# Minibinder variants against a molecular chaperone from Bacilli

The site on this molecular chaperone from Bacilli posed a mixed chemical problem. Its helices and loops carried nonpolar side chains among amides, hydroxyls and carboxylates, so a binder had to cover greasy surface without stranding polar groups away from water.

The target sequence, possibly a single domain of the protein: MKINITKLGLRKKSAEVKTTVGVVEKAQNLQIQLLKSDAVDFTNDDPLAVLETQKKMVQGLLQFMIDIFKLSDKEVEKIKSTLDFTDFQNFMAYVLFRFQGMSDEDWETVTKQQTEESADPKESN

The starting design, a helical minibinder of 67 residues: SELKRQIAYLAPRLILMLLEIFALAVDVVYEGPDNAPGKVRRIRELSQLLRNLKKDHYAKVAELAAQ

The two are predicted to dock like this:
């Protein structure tokens, strides 16, 4: 499977990911972790527990990217220092969607539908 | 099919929703929750929307399985 990684800001612009049983299992485990993320109990209003849970989520997303794209320590440091956090999360969303057998066209379809369904076109200030 | 695409979009939607929660939580930690009640309320609203999204997902998976 060929994935466009231009947004990572590295020299290579695409990555060929062999969809082995191990890679698919890693993608499935990450999706299970995301589905469990509502275990963060915002009703207790403990901001440190919220941050710790979110830090673990970000670490899991980053480690998944490192593992499947075989990133070097130098590449990881470049990504950490240059990639906007919003772009990082959007890229990871795209990668996980592709790992479910969906195409780039499918991604365009669902993201276009999501934008059009929003009554508020306002983006983050 | 449309149903399959919507099921596949769950993980992306969770990530996008968590983006806003992360940004708000960082602000609440630095400002203190007593000084950012609107942001605390927004975090709670997004958490409820996240739970509703997951319930929708399970319903869609069940609908697909019935086909």
């Amino acid at each position: 499977m060929k994935i466009n990684i231009t947004k990572l800001g590295l020299r290579k612009k695409s990555a060929e990911v062999k969809t082995t049983v191990g890679v698919v299992e890693k993608a499935q485990n990450l999706q299970i972790q995301l589905l469990k993320s509502d275990a963060v109990d915002f009703t207790n209003d403990d901001p440190l527990a919220v941050l710790e849970t979110q830090k673990k989520m970000v670490q899991g997303l980053l480690q998944f990217m490192i593992d499947i794209f075989k990133l070097s320590d130098k590449e990881v440091e470049k990504i950490k220092s240059t990639l906007d956090f919003t772009d990082f999360q959007n890229f990871m969303a795209y990668v996980l969607f592709r790992f479910q057998g969906m195409s780039d066209e499918d991604w365009e379809t669902v993201t276009k539908q999501q934008t059009e369904e929003s009554a508020d076109p306002k983006e983050s200030n | 099919s449309e149903l399959k695409r919507q099921i596949a979009y769950l993980a992306p939607r969770l990530i996008l929703m968590l983006l806003e929660i992360f940004a708000l939580a960082v602000d609440v930690v630095y400002e203190g929750p007593d000084n950012a009640p609107g942001k605390v309320r927004r975090i709670r609203e997004l958490s409820q929307l996240l739970r509703n999204l997951k319930k929708d997902h399970y319903a869609k998976v069940a609908e697909l399985a019935a086909q």

All structures and changes in binding described here were computed, and none was measured. Each round compared a variant with the running best, and its mutations were carried forward only if it took that place. Mutated residues are the binder's, and the partners they touched are the target's.

Round 1. Arginine 51, in the binder's second helix, was mutated to proline. The starting design had no reliably modelled position on the target, so the arginine's partners were unknown. Predicted affinity was essentially unchanged, and the start remained the running best. The proline made no lasting contact with the target. Proline usually disturbs a helix, but there may have been little binding to lose.

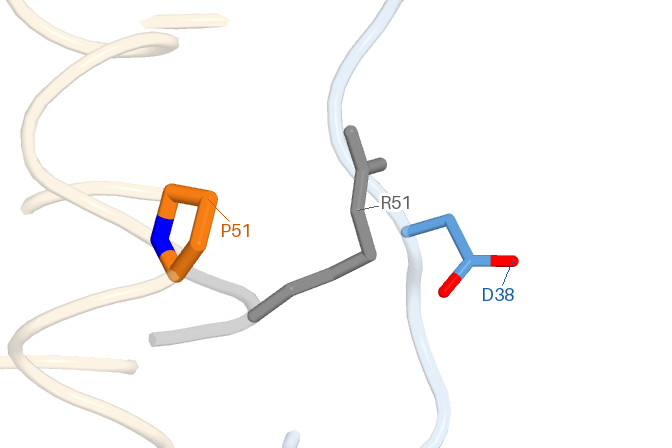
Arginine 51 to proline near target Asp38, with the old side chain in gray, the new one in orange and the target in blue. These views use one predicted model apiece and draw its polar contacts as dashes; the text follows the consensus of the predictions, so the two can differ.

Round 2. Two mutations were made in the first helix, alanine 8 to proline and arginine 13 to isoleucine, neither old residue having assignable contacts. The result was a predicted loss, and both were dropped. This variant could not be placed reliably either. Another proline close to the binder's Pro12 may have weakened the helix, though losing the arginine could also have mattered.

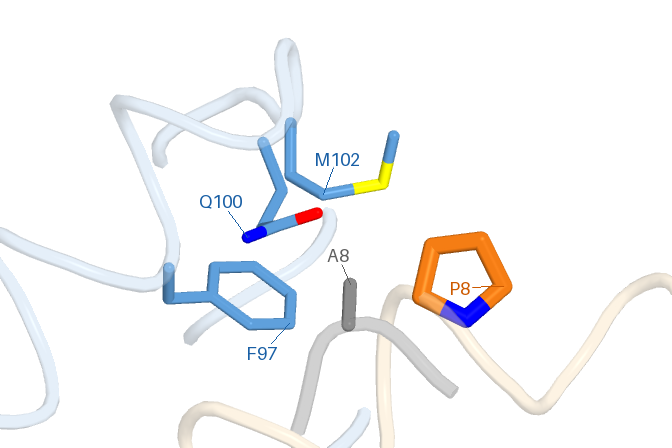
Alanine 8 to proline, with target Phe97, Gln100 and Met102.

Round 3. Proline 12 to alanine, in the first helix, was paired with glutamate 45 to arginine, in the second. The old contacts were again unknown. Predicted affinity increased greatly, making this the running best. Ala12 lay against Phe97 and Val110, while Arg45 touched Pro121 and hydrogen-bonded to the backbone of Glu117, Ser118 and Ala119. Alanine probably restored regular helical hydrogen bonding, and a positive charge likely suited this acidic stretch of the target. Their contributions could not be separated.

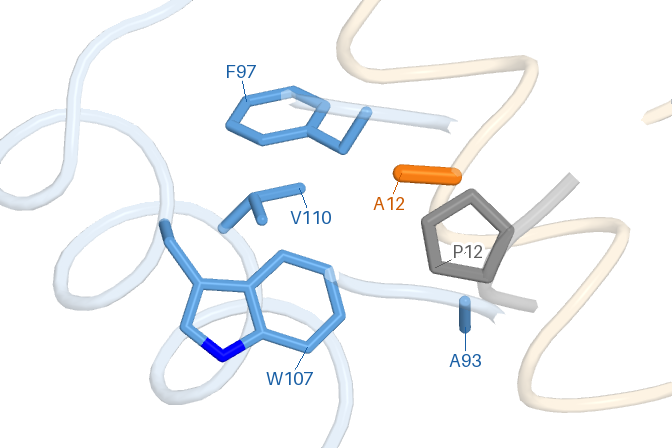
Proline 12 to alanine, with target Ala93, Phe97, Trp107 and Val110.

Round 4. Leucine 19, which touched Met57 and Gln89 from the first helix, was mutated to phenylalanine. This brought a predicted gain and was carried forward. The ring kept both partners and also reached Leu34 and Leu61, while the binder's Leu46 met Ser118. The larger nonpolar side chain apparently filled a pocket between target helices that leucine had only partly occupied.

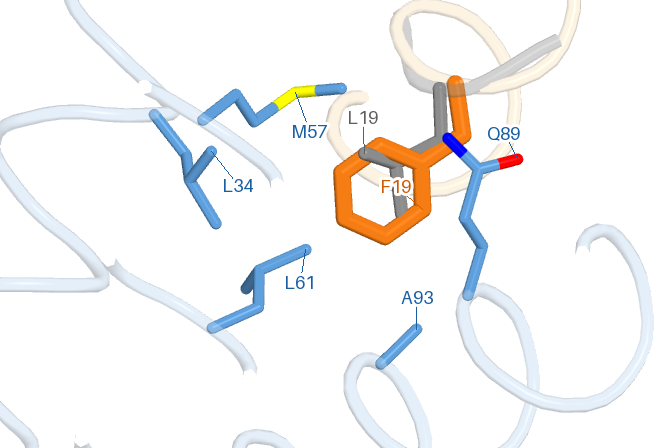
Leucine 19 to phenylalanine, among target Leu34, Met57, Leu61, Gln89 and Ala93.

Round 5. Phenylalanine 19 to tyrosine added a hydroxyl to the ring lying against Leu34, Met57, Leu61 and Gln89. Predicted affinity was lower, so phenylalanine stayed. Tyrosine kept the other partners but lost Leu34, and the salt bridge from the binder's Lys54 to Asp38 disappeared. The largely nonpolar pocket probably offered the hydroxyl too little room or no compensation for shedding water.

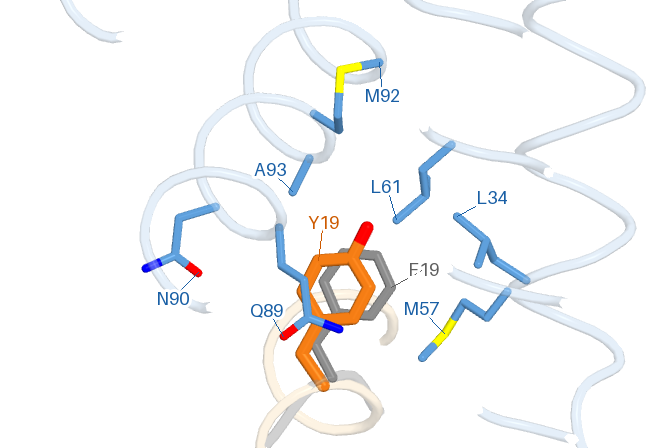
Phenylalanine 19 to tyrosine, among target Leu34, Met57, Leu61, Gln89 and Ala93.

Round 6. The first helix received methionine 17 to threonine and phenylalanine 22 to arginine. The methionine had touched Gln114, and the phenylalanine Val40, Thr53 and Met57. The pair was predicted to be advantageous and joined the running best. Thr17 hydrogen-bonded to Gln114, and Arg22 to Ser37 while still resting on Thr53 and Met57. Giving polar target groups a partner plausibly helped, but neither mutation was tested alone.

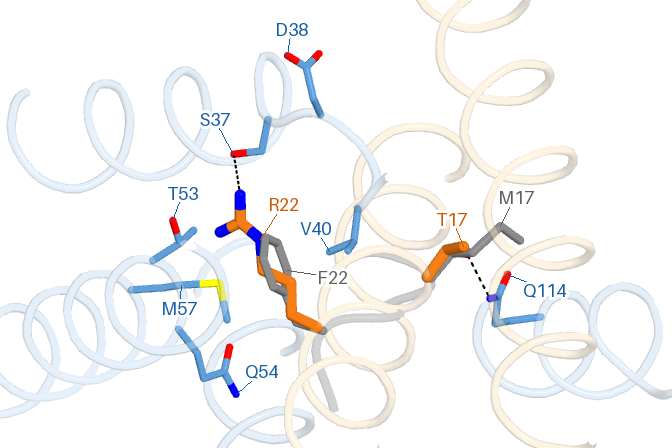
Phenylalanine 22 to arginine and methionine 17 to threonine, with target Ser37, Val40, Thr53, Met57 and Gln114.

Round 7. Leucine 18 to phenylalanine and valine 28 to phenylalanine enlarged two first-helix residues. The leucine had lain against Leu34 and Ser37, the valine against Phe42. Predicted affinity decreased, and neither was kept. Phe18 added Phe42 and Met57 to its partners, but Phe28 had no stable contact and the binder's Ala25 left Val40. The extra bulk may have disturbed the fit along this target loop.

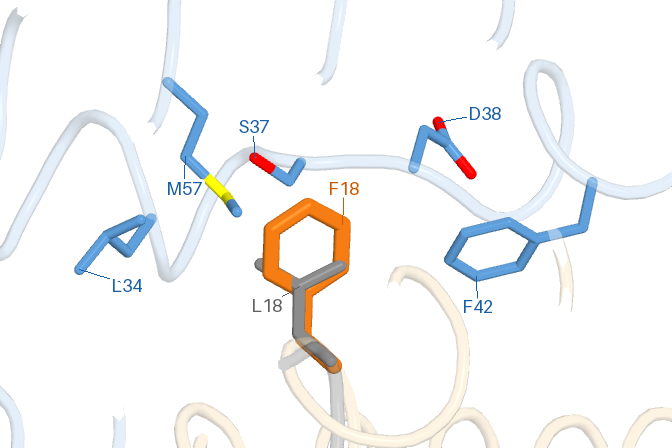
Leucine 18 to phenylalanine, with target Leu34, Ser37, Asp38, Phe42 and Met57.

Round 8. Arginine 5 to lysine came with arginine 41 to alanine. Arg5, early in the first helix, had touched Met102, whereas Arg41 in the second had no regular partner. There was no clear predicted gain or loss, and the running best stood. Lys5 kept Met102 and formed a salt bridge with Asp106, while Ala41 stayed off the target. The new ion pair may have been too exposed to water to add much.

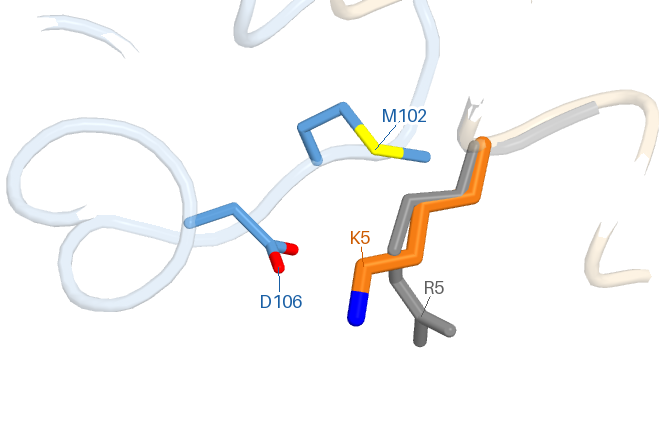
Arginine 5 to lysine, with target Met102 and Asp106.

Round 9. The mutations were arginine 13 to histidine and, in the second helix, leucine 49 to serine. Arg13 had touched Val110, hydrogen-bonded to Gln114 and formed a salt bridge with Glu117, and Leu49 had rested on Ser118. Predicted affinity stayed about level, so neither was adopted. His13 kept Val110 and hydrogen-bonded to Gln113 and Gln114, perhaps offsetting the lost charge pair. Ser49 had no persistent partner.

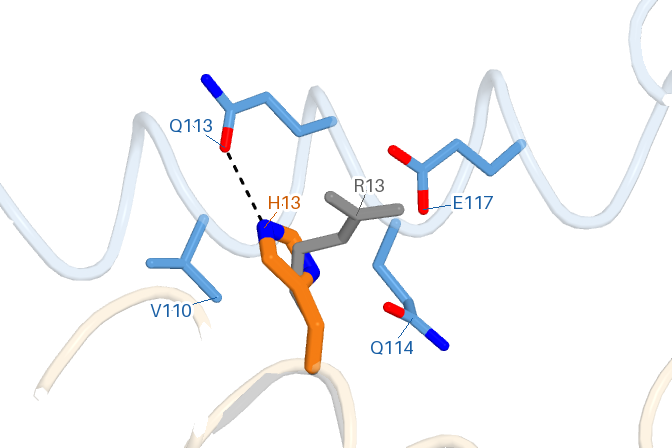
Arginine 13 to histidine, with target Val110, Gln113, Gln114 and Glu117.

Round 10. Arginine 13 to histidine, beside Val110, Gln114 and Glu117, was next combined with isoleucine 43 to phenylalanine, at a second-helix position touching Phe42. The combination was predicted to be tolerated, without displacing the running best. Histidine again bonded to both glutamines, and Phe43 met Asp41 as well as Phe42. With round 9, this suggested that the salt bridge to Glu117 was replaceable.

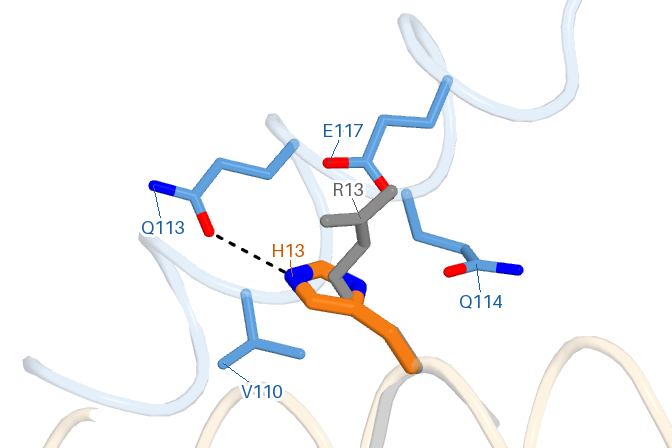
Arginine 13 to histidine in this variant, beside target Val110, Gln113, Gln114 and Glu117.

Round 11. Phenylalanine 19 to histidine was made alongside valine 26 to isoleucine. In the running best, Phe19 touched Leu34, Met57, Leu61, Gln89 and Ala93, and Val26, further along the same helix, touched Leu51 and Gln54. A predicted loss followed, and the variant was set aside. His19 hydrogen-bonded to the Gln89 backbone but lost Leu34, Leu61 and Ala93, whereas Ile26 kept its partners and added Val50. The smaller, polar ring seemed the likelier cause, although it was not isolated.

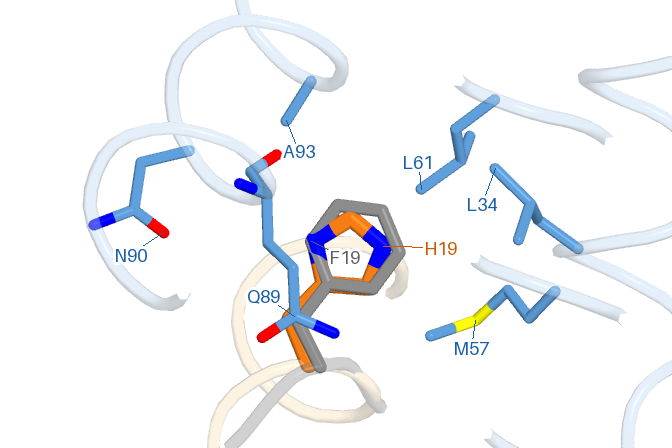
Phenylalanine 19 to histidine, among target Leu34, Met57, Leu61, Gln89 and Ala93.

Round 12. Tyrosine 9, in the first helix, was mutated to isoleucine. It had spread across Phe97, Met102, Asp106, Thr109, Val110 and Gln113, hydrogen-bonding to Asp106. Predicted affinity was about the same, and tyrosine was retained. Isoleucine reached only Phe97, Thr109 and Val110, but the binder's Arg5 bonded to Thr109 and its Ala8 met Phe97. Such adjustments may have compensated for the smaller side chain.

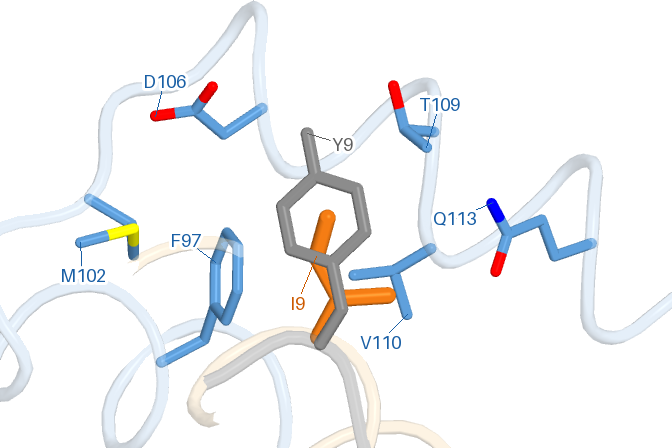
Tyrosine 9 to isoleucine, with target Phe97, Met102, Asp106, Thr109, Val110 and Gln113.

Round 13. Alanine 23 to lysine lengthened a first-helix residue that had only grazed Gln54 and Gln89. The mutation was predicted to be neutral and was not carried forward. Lys23 hydrogen-bonded to Thr86, while the binder's Arg13 lost its hydrogen bond to Gln114, so one polar interaction may simply have been traded for another.

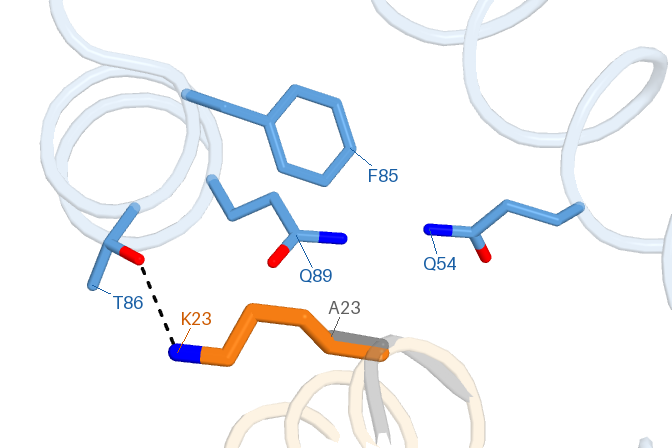
Alanine 23 to lysine, with target Gln54, Phe85, Thr86 and Gln89.

Round 14. Valine 26 to leucine was paired with lysine 54 to serine. Val26 had touched Leu51 and Gln54, while Lys54, in the second helix, had bonded to the Ser37 backbone and paired with Asp38. Together they were predicted to be damaging and were discarded. Leu26 held only Leu51, Ser54 had no stable partner, and the binder's Leu18, Ala25 and Leu50 lost contacts along the target loop from Ser37 to Val40. A looser hold on that loop was a plausible cause, though either mutation could have been responsible.

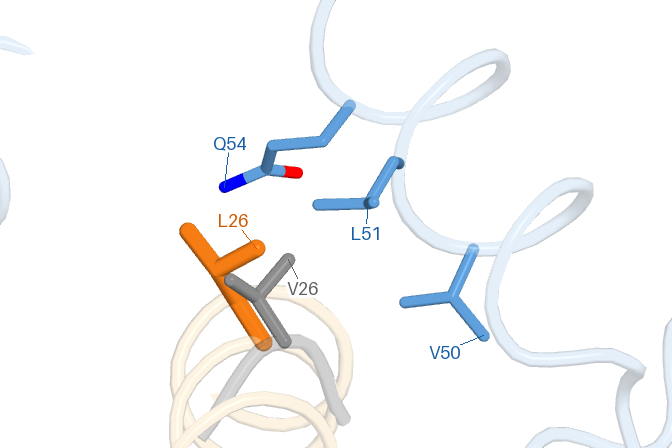
Valine 26 to leucine, with target Val50, Leu51 and Gln54.

Round 15. Tyrosine 9 to serine removed the ring that had covered the patch around Phe97 and Val110, along with its hydrogen bond to Asp106. Predicted affinity hardly moved, leaving the running best in place. Serine only brushed Phe97 and Val110, and the binder's Ala8 again met Phe97. The tyrosine's broad contact apparently contributed less than its extent suggested.

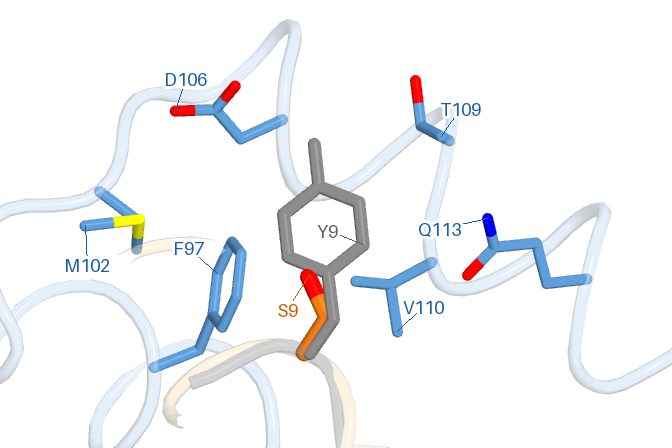
Tyrosine 9 to serine, with target Phe97, Met102, Asp106, Thr109, Val110 and Gln113.

Round 16. Arginine 42, in the second helix, was mutated to glutamine. It had hydrogen-bonded to the Ser118 backbone and formed a salt bridge with Asp120. No appreciable change in affinity was predicted, and arginine stayed. Gln42 kept the backbone bond and lay against Asp120, which gained a salt bridge from the binder's Arg41 while losing that from Arg45. Neighbouring arginines seemed able to stand in for one another.

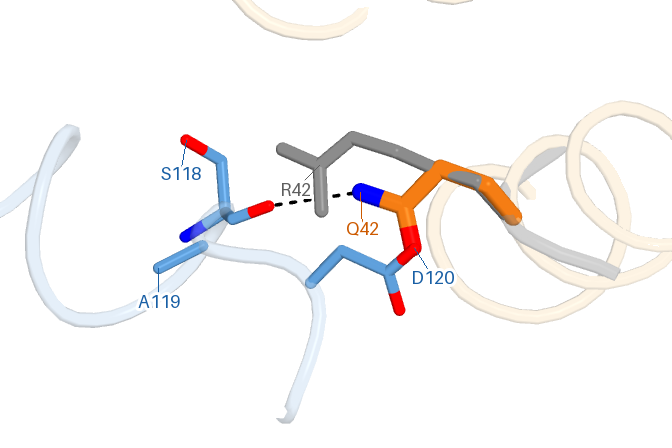
Arginine 42 to glutamine, with target Ser118, Ala119 and Asp120.

Round 17. Tyrosine 9 to glutamine came with alanine 23 to glycine. The tyrosine had covered the patch around Phe97, Asp106 and Val110, and the alanine had lightly touched Gln54 and Gln89. The pair was predicted to be tolerated but no improvement, and was not kept. Gln9 touched Phe97 and Val110 and bonded to the Asp106 backbone, while Gly23 skimmed Gln54. Neither original side chain appeared essential.

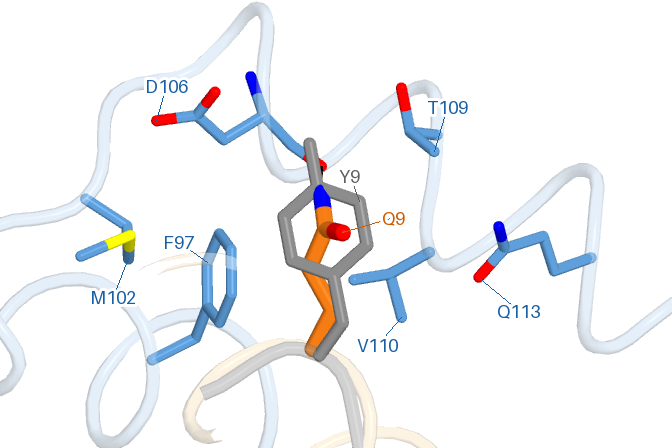
Tyrosine 9 to glutamine, with target Phe97, Met102, Asp106, Thr109, Val110 and Gln113.

Round 18. The first helix received leucine 14 to lysine and phenylalanine 19 to isoleucine. Leu14 had rested on Leu35, and Phe19 on Leu34, Met57, Leu61, Gln89 and Ala93. Predicted affinity was lower than for the running best, which was retained. Lys14 still touched Leu35, but Ile19 reached only Gln89 and Asn90. The short, branched side chain probably left the pocket unfilled, though a charge beside Leu35 may have added to the cost.

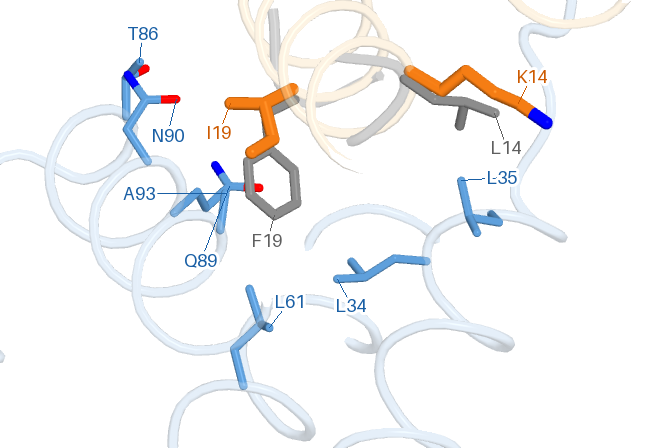
Phenylalanine 19 to isoleucine and leucine 14 to lysine, with target Leu34, Leu35, Leu61, Gln89, Asn90 and Ala93.

Round 19. Isoleucine 43 to valine and serine 47 to asparagine altered the second helix. Ile43 had touched Phe42, and Ser47 had scarcely reached Ala39 and Val40. Predicted affinity was similar, and neither mutation was adopted. Val43 kept Phe42, while Asn47 lay against Ala39 and hydrogen-bonded to the Val40 backbone. Loss of the salt bridge from the binder's Lys54 to Asp38 may have cancelled any benefit.

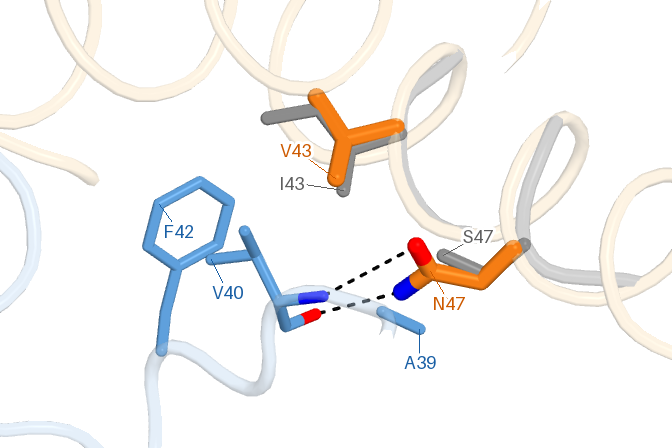
Serine 47 to asparagine and isoleucine 43 to valine, with target Ala39, Val40 and Phe42.

The best design overall was the variant from round 6, with a predicted affinity far higher than the start's and a confidently modelled interface. It carried proline 12 to alanine, methionine 17 to threonine, leucine 19 to phenylalanine, phenylalanine 22 to arginine and glutamate 45 to arginine.

Its sequence: SELKRQIAYLAARLILTLFEIRALAVDVVYEGPDNAPGKVRRIRRLSQLLRNLKKDHYAKVAELAAQ

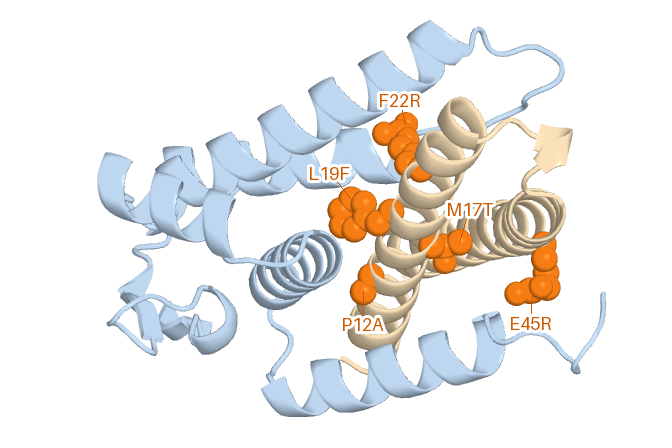
The whole final complex, with the target in pale blue, the binder in pale orange and the side chains that differ from the start as orange spheres.

The predictions favored a proline-free first helix presenting a long, mostly nonpolar face to the target. The clearest preference was at binder position 19, where phenylalanine filled the pocket lined by Leu34, Met57 and Leu61. It outranked leucine and tyrosine directly, and histidine and isoleucine in paired mutations. Along the same face, the binder's Ala12 met Phe97, Leu18 met Leu34, Val26 met Leu51 and Val28 met Phe42.

Around that face, the predictions favored hydrogen-bonding side chains at binder positions 17 and 22, tested only together, and positive charge on the second helix, with Arg45 near the target's Asp120 and Lys54 near its Asp38. Individual salt bridges were often replaceable, and binder positions 5, 9, 23, 41, 42, 43, 47 and 49 accepted the substitutions tried, as position 13 accepted histidine. The features to avoid, going by the variants with lower predicted affinity, were proline in the first helix, a smaller or more polar residue at 19, phenylalanines at 18 and 28 together, and leucine at 26 combined with serine at 54.